Target, a DUF4304 domain-containing protein: MKAKFDELIAQVKPLFKDNGFTKNGLNFYKNTPKFIYVVNLQKSSGNTAFETRFYVNCGIYGAFIDTATGKETVSKPKEYECHFRDRISSIIDSKAAYYEINENTDTAVPCKNLSSDLKAAFRFFDEIKTER

Starting binder, a 118-residue nanobody: QVQLQESGGGLVQAGGSLRLSCAASAAIDDFTSVGWYRQAPGKERAAAAAAIFLNFSYAADSVKGRFTISRDNAKNTVYLQMNSLKPEDTAVYYCAAQGGDPRFSKYWGQGTQVTVSS

In silico complex, binder last:
Amino acid sequence: MKAKFDELIAQVKPLFKDNGFTKNGLNFYKNTPKFIYVVNLQKSSGNTAFETRFYVNCGIYGAFIDTATGKETVSKPKEYECHFRDRISSIIDSKAAYYEINENTDTAVPCKNLSSDLKAAFRFFDEIKTER
Amino acid sequence: QVQLQESGGGLVQAGGSLRLSCAASAAIDDFTSVGWYRQAPGKERAAAAAAIFLNFSYAADSVKGRFTISRDNAKNTVYLQMNSLKPEDTAVYYCAAQGGDPRFSKYWGQGTQVTVSS
Repeated sequence: MKAKFDELIAQVKPLFKDNGFTKNGLNFYKNTPKFIYVVNLQKSSGNTAFETRFYVNCGIYGAFIDTATGKETVSKPKEYECHFRDRISSIIDSKAAYYEINENTDTAVPCKNLSSDLKAAFRFFDEIKTER
Repeated sequence: QVQLQESGGGLVQAGGSLRLSCAASAAIDDFTSVGWYRQAPGKERAAAAAAIFLNFSYAADSVKGRFTISRDNAKNTVYLQMNSLKPEDTAVYYCAAQGGDPRFSKYWGQGTQVTVSS
């Protein structure tokens, strides 16, 4: 099961790289002058040896917001440290609230679905980035 | 604990307009984001319709140009002006807000029903 999940991650990693994200564990970061965009792959705590369920969380972090409220800034914010955060399914109205794989899964299938959803999330981030 | 109260929902004919209000128990500037989410019939989760994140406002592609989000800081209230309504806009509309606290749960209202008849 861990091998299938790691295989899926390896398959989607080039999409993140091509869109300016860098990986740190299950967190992907895209830095811009004003914001850090975060995508987090969160494994369910109830996973079994036969099935891995995971969620995709999106976040937007603005260091200037922490500065304005007297808080220390973070260079690699956790998704839960972001000033905007939600599940990807709430942002892009995806069909599914989560993703599942098992030891028989052809990872190319969930990779295609996840990649489509990620591209939609990246367009959402780009809309925020172009606001003045 | 922050309270959010939606109002302004109802039944409206296609092509009509509604204005939703979200009254907050705290100043709007205390939140990093305030927005409107909608859950259409048969959907498992509410999806963003329009939101203010700091000084940026945005709207989902399906409502862009028709829905406008705004605020009245003196009244601690956020509005969603919905014009040119379509039957596809039928949903329960929720106000949701996120503060700067890293413990980070969104505050949610109880929802208001919007029904657009053809």

The site on the target combines a strand running from H83 to D86 with a hydrophobic surface that includes F35, I60, F124 and I128. Binder T32 and Q98 hydrogen-bond to the strand's backbone, while CDR2 covers the hydrophobic surface. Numbering is sequential along each chain and follows no antibody scheme.

All structures and outcomes here are computed predictions, which real binding may not follow. Each mutant is made from, and compared with, the best design so far, called the parent.

## Mutant 1: F56H, Q98W

F56H in CDR2 with Q98W in CDR3 appears detrimental to predicted binding. In the parent, F56 rests against target K34 and F35, and Q98 hydrogen-bonds to the backbone of target R85. The mutant cannot be placed reliably, so neither replacement can be singled out, and both are dropped.

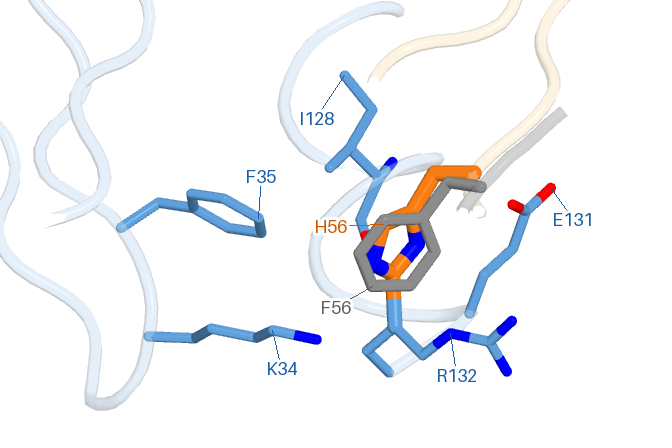
F56H near target K34 and F35, with the old side chain in gray, the new one in orange and target residues in blue. In every panel, a dashed line is a polar contact in that particular model; the text goes by what most predictions agree on, which may be fewer bonds.

## Mutant 2: Y58L, Q98L, F104I

In the model, the Y58L/Q98L/F104I mutant looks like neither a better nor a worse binder than the parent, which stays. In CDR2, L58 keeps target I128 and exchanges target F124 for I60. Binder positions 98 and 32 lose their hydrogen bonds to the strand, and I104 only grazes target R85, as F104 did. A new contact between binder R103 and target Y80 may partly compensate.

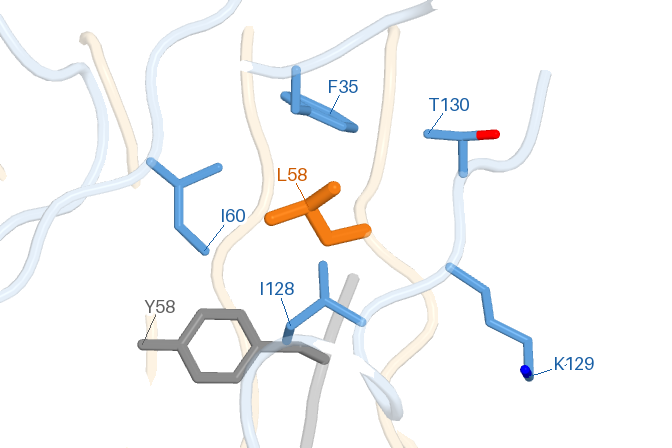
Y58L near target I60 and I128, with the parent superimposed on the new pose.

## Mutant 3: K106S

The K106S mutant's affinity is estimated to be lower than the parent's, so lysine is retained. This CDR3 residue lies against target D86, and with serine no dependable pose emerges. Losing a positive charge beside an aspartate is a plausible cause.

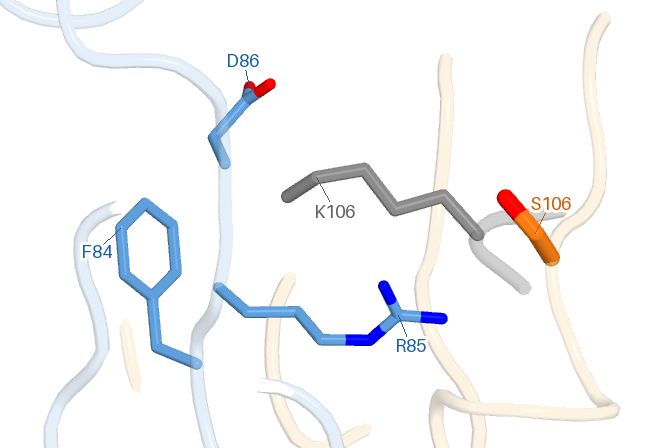
K106S beside target F84, R85 and D86.

## Mutant 4: L54W, D101Y, F104Y

Together, L54W, D101Y and F104Y appear inconsequential for modelled binding and are not kept. In CDR3, Y104 meets target Y80 and its backbone hydrogen-bonds to target R85, while Y101 finds no lasting partner. In CDR2, W54 gives up leucine's contacts with target F64 and I65, so gains and losses may cancel. Binder K106 also stops packing against target D86, as in mutant 2, suggesting that this packing alone does not explain K106S.

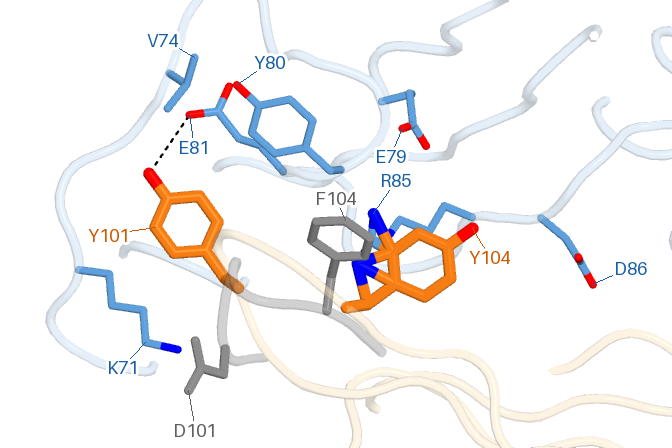
F104Y and D101Y near target K71, Y80 and R85.

## Mutant 5: F56Y

The F56Y mutant looks like a better binder than the parent in the prediction. The ring stays against target K34 and F35, adds contact with target E131 and gains a hydrogen bond to K34. Tyrosine probably suits this partly polar edge by supplying a hydroxyl without sacrificing aromatic packing. Binder R45 and L54 also reach target A97 and F35, respectively. This mutant becomes the parent.

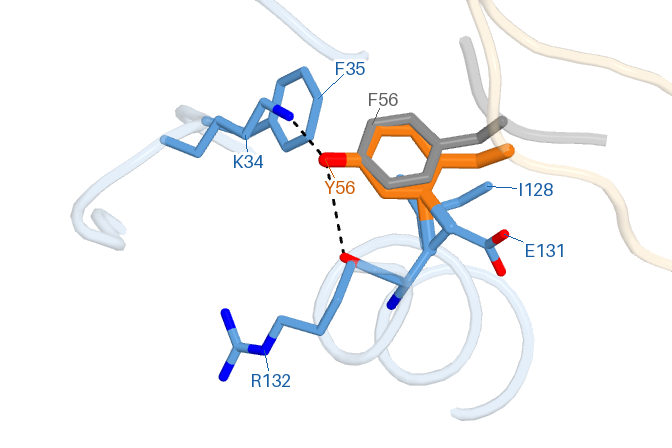
F56Y beside target K34, F35 and E131.

## Mutant 6: S57M, Y58F

The affinity of the S57M/Y58F mutant is estimated to be close to that of the parent, which stands. In CDR2, F58 keeps target F124 and adds I91, while position 57 merely shifts a glancing contact from target E131 to R132. The framework gains a backbone hydrogen bond to target S90 but loses the salt bridge from binder K43 to target D93.

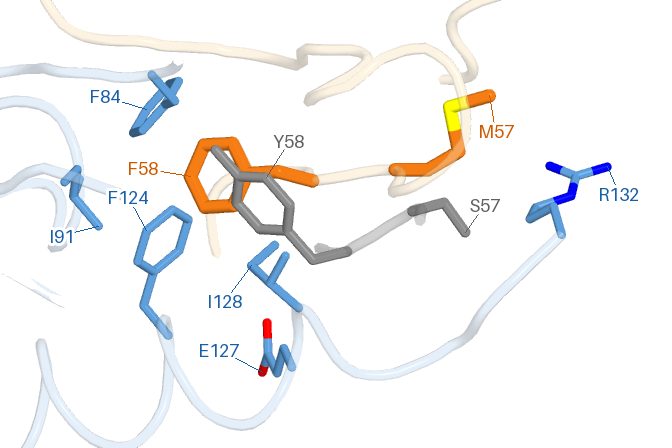
Y58F and S57M near target I91, F124 and R132.

## Mutant 7: T32L, N55L, Y58K

T32L, N55L and Y58K together appear strongly detrimental to predicted binding and are discarded. No reliable pose is found. In the parent, T32 in CDR1 bonds to the backbone of target H83, Y58 lies against target F124, and N55 has no stable partner. Losing the threonine hydroxyl or bringing a charge to the hydrophobic surface could each be responsible.

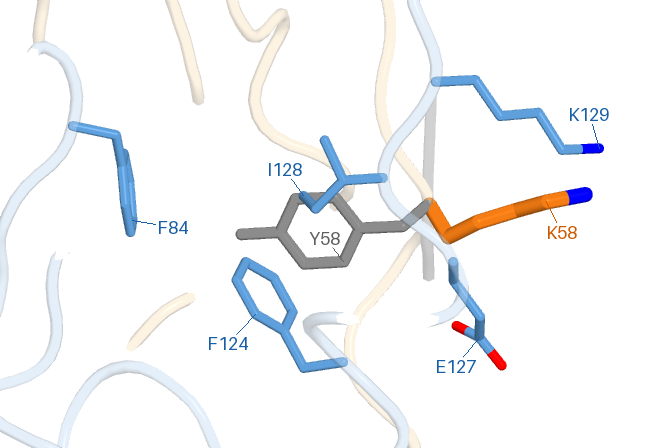
Y58K near target F84, F124 and I128.

## Mutant 8: A51I

As modelled, the A51I mutant binds neither better nor worse than the parent and is not adopted. Neither residue at this CDR2 position holds a target contact. Binder I52 and F53 gain contacts with target F84 and I65, respectively, perhaps offset by loss of the salt bridge to target D93.

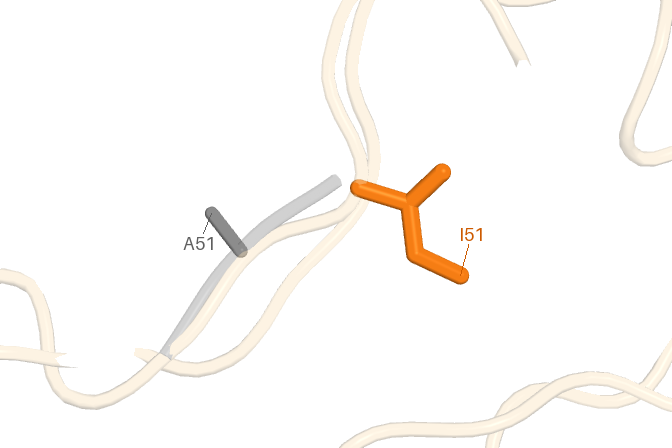
A51I with the parent superimposed on the new pose and no target residue near enough to draw.

## Mutant 9: A51I, S57M, Y58F

The A51I/S57M/Y58F mutant's affinity is estimated to be higher than the parent's, and all three replacements are carried forward. Direct contacts do not explain the gain: F58 meets target F124 as tyrosine did, and I51 and M57 have no persistent partners. Elsewhere, binder S33, Y37 and E44 gain packing against target F84, D86 and A97, respectively. Replacements that are neutral in mutants 6 and 8 may therefore act jointly to adjust how the nanobody sits.

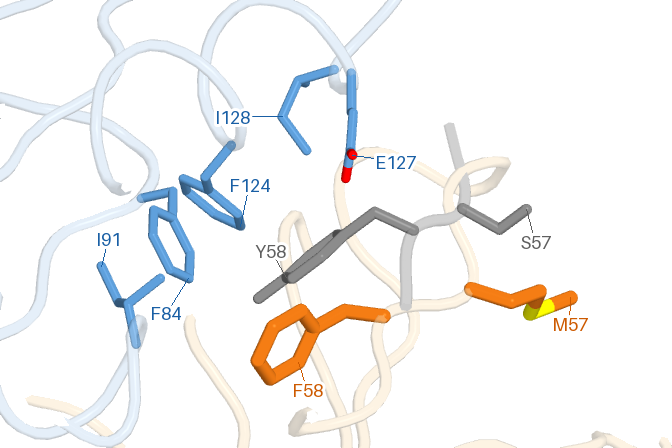
Y58F and S57M near target F84, I91 and F124.

## Mutant 10: Y56F, P102G, F104H

Y56F with P102G and F104H appears detrimental to computed binding, leaving the parent unchanged. F56 still packs broadly but lacks the hydrogen bond that Y56 now makes to target E127. In CDR3, glycine loses proline's contacts with target E81, C82 and H83 and may loosen the loop. A bond from the binder's H104 backbone to target R85 seems insufficient compensation.

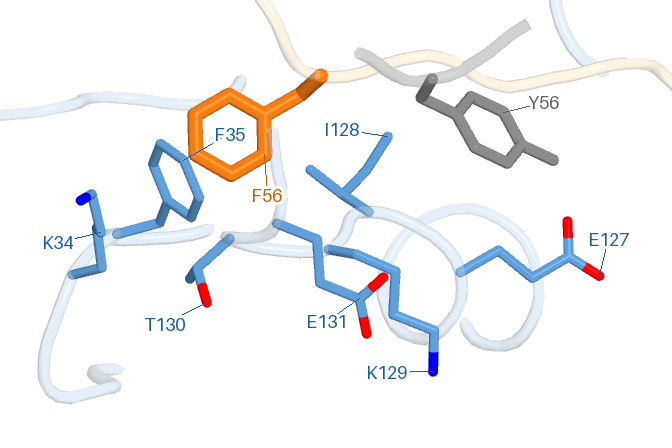
Y56F among target K34, F35, E127 and I128.

## Mutant 11: L54A, N55Q

The L54A/N55Q mutant is predicted to be a better binder than the parent and takes its place. The contacts offer little explanation. CDR2 position 54 has no stable partner before or after, and Q55 only brushes target K34 and E131, where N55 brushed target R132.

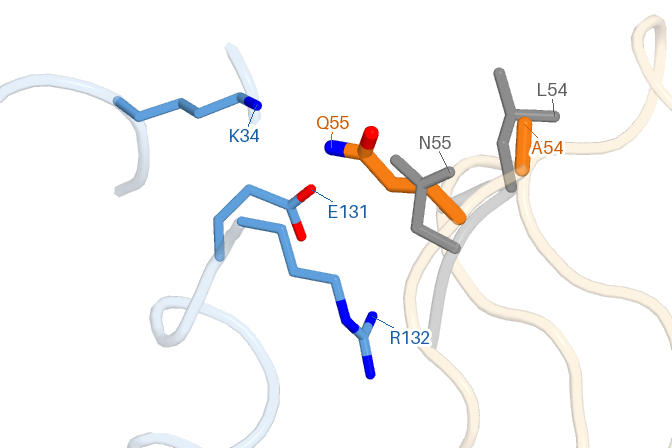
N55Q and L54A near target K34, E131 and R132.

## Mutant 12: F53D, Y56F, Q98R

The F53D/Y56F/Q98R mutant's affinity is estimated to be far below the parent's, and it is set aside. Binder F53 contacts target F35, I60, I65, H83 and I128, whereas D53, in a shifted pose, retains only I65. Binder positions 56 and 98 lose their hydrogen bonds, and R98 lies against the likewise positive target R85. Both this repulsion and a carboxylate on a hydrophobic surface are likely costs.

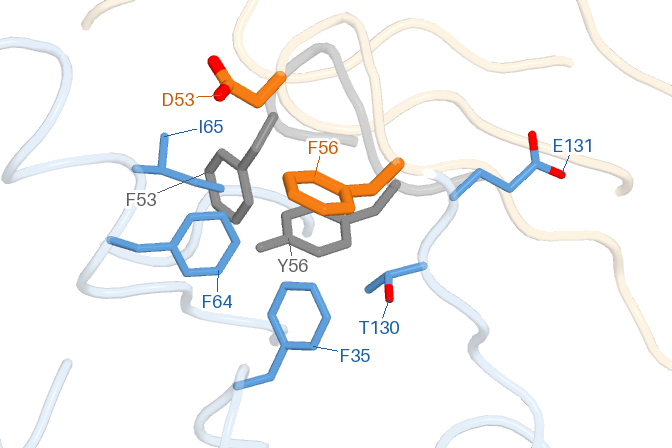
Y56F and F53D near target F35, F64 and I65, with the parent superimposed on the new pose.

## Mutant 13: F53V

F53V appears highly beneficial to predicted binding and is carried forward. Of phenylalanine's partners, valine keeps only target F35, but the pose shifts. Binder S33 gains a hydrogen bond to the backbone of target H83, binder K43 regains its salt bridge with target D93, and binder A48 replaces A47 in backbone pairing with target S90. A smaller, still nonpolar side chain may let the rest of the interface settle more favorably.

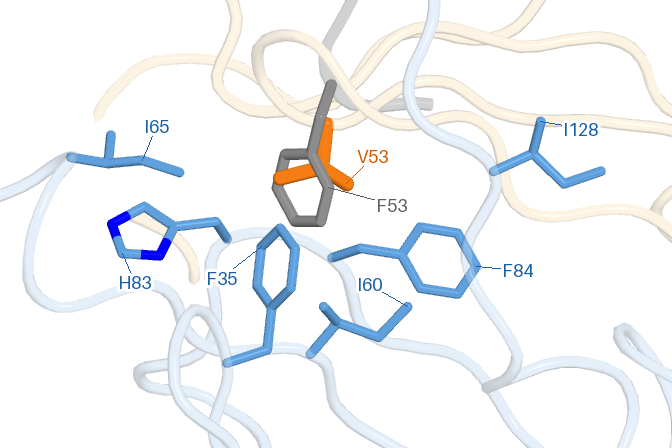
F53V near target F35, I60, I65 and H83.

## Mutant 14: S33Q, I51V, M57N

The S33Q/I51V/M57N mutant looks like a much worse binder than the parent in the model and is rejected. Q33 in CDR1 loses serine's bond to target H83, and V51 keeps target F84 but no longer reaches F124. N57 preserves the backbone bond to target I128 without methionine's packing, and binder Q55 loses its bonds to target T130. These losses probably add up.

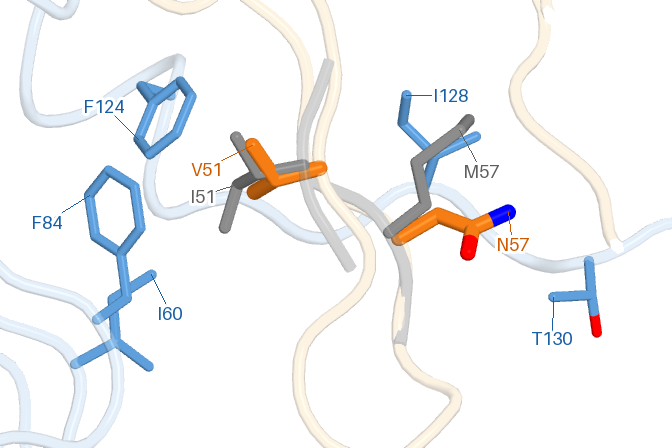
M57N and I51V near target F84, F124 and I128.

## Mutant 15: T32L, M57T, R103G

The estimated affinity of the T32L/M57T/R103G mutant is far lower than that of the parent, which is retained. The mutant has no trustworthy pose. In the parent, T32 bonds to target H83, M57 lies along target I128, and R103 in CDR3 skims target Y80. T32L also occurs in mutant 7, making it a suspect, although it is never tested alone.

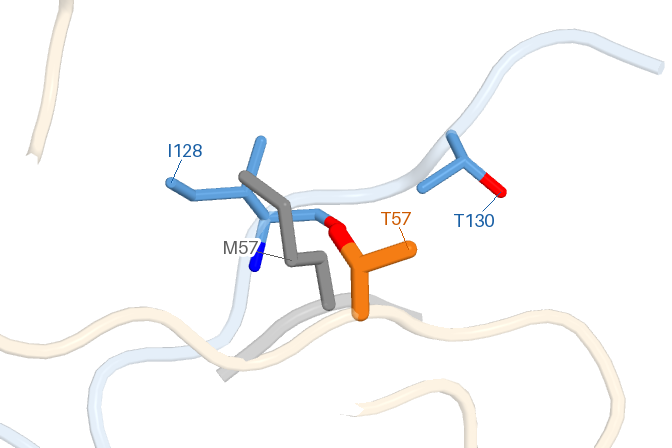
M57T beside target I128 and T130, with the mutant superimposed on the parent's pose.

## The resulting design

Mutant 13 is the best overall and is predicted to bind far better than the starting nanobody, with a confidently modelled interface. It carries A51I, F53V, L54A, N55Q, F56Y, S57M and Y58F, all in CDR2.

Its sequence: QVQLQESGGGLVQAGGSLRLSCAASAAIDDFTSVGWYRQAPGKERAAAAAIIVAQYMFAADSVKGRFTISRDNAKNTVYLQMNSLKPEDTAVYYCAAQGGDPRFSKYWGQGTQVTVSS

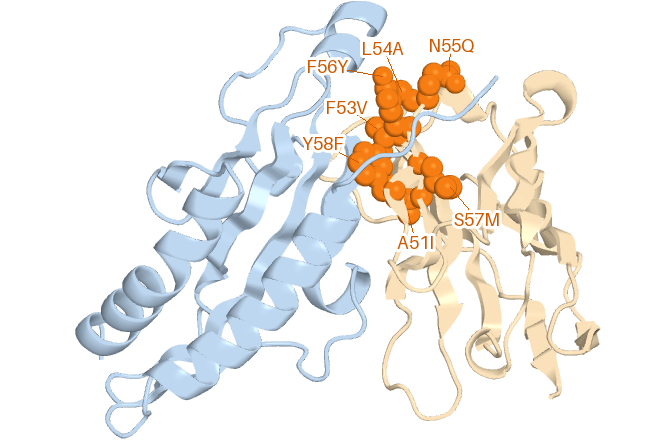
The whole final complex, with the target in pale blue, the binder in pale orange and side chains that differ from the start as orange spheres.

## What the predictions favor

On the target's hydrophobic surface, the predictions favor nonpolar side chains of fitting size: binder I51 against F84 and F124, M57 against I128, and F58 among F35, I60, F124 and F125. The clearest evidence, from single replacements, supports a compact valine at binder position 53 and tyrosine at 56, beside target K34 and F35. The backbones of binder Q55 and M57 also pair with target T130 and I128.

Along the target strand from H83 to D86, the favored design uses small hydroxyl residues at binder positions 32 and 33, glutamine at 98 and lysine at 106, with binder P102 against nearby target E81. Salt bridges join binder K106, K43 and D61 to target D86, D93 and R123, respectively.

The predictions disfavor serine at binder position 106. Less certainly, because these replacements come in groups, they argue against charge at 53 or 58, arginine at 98, larger side chains at 32 and 33, short polar residues in place of M57, and glycine at 102.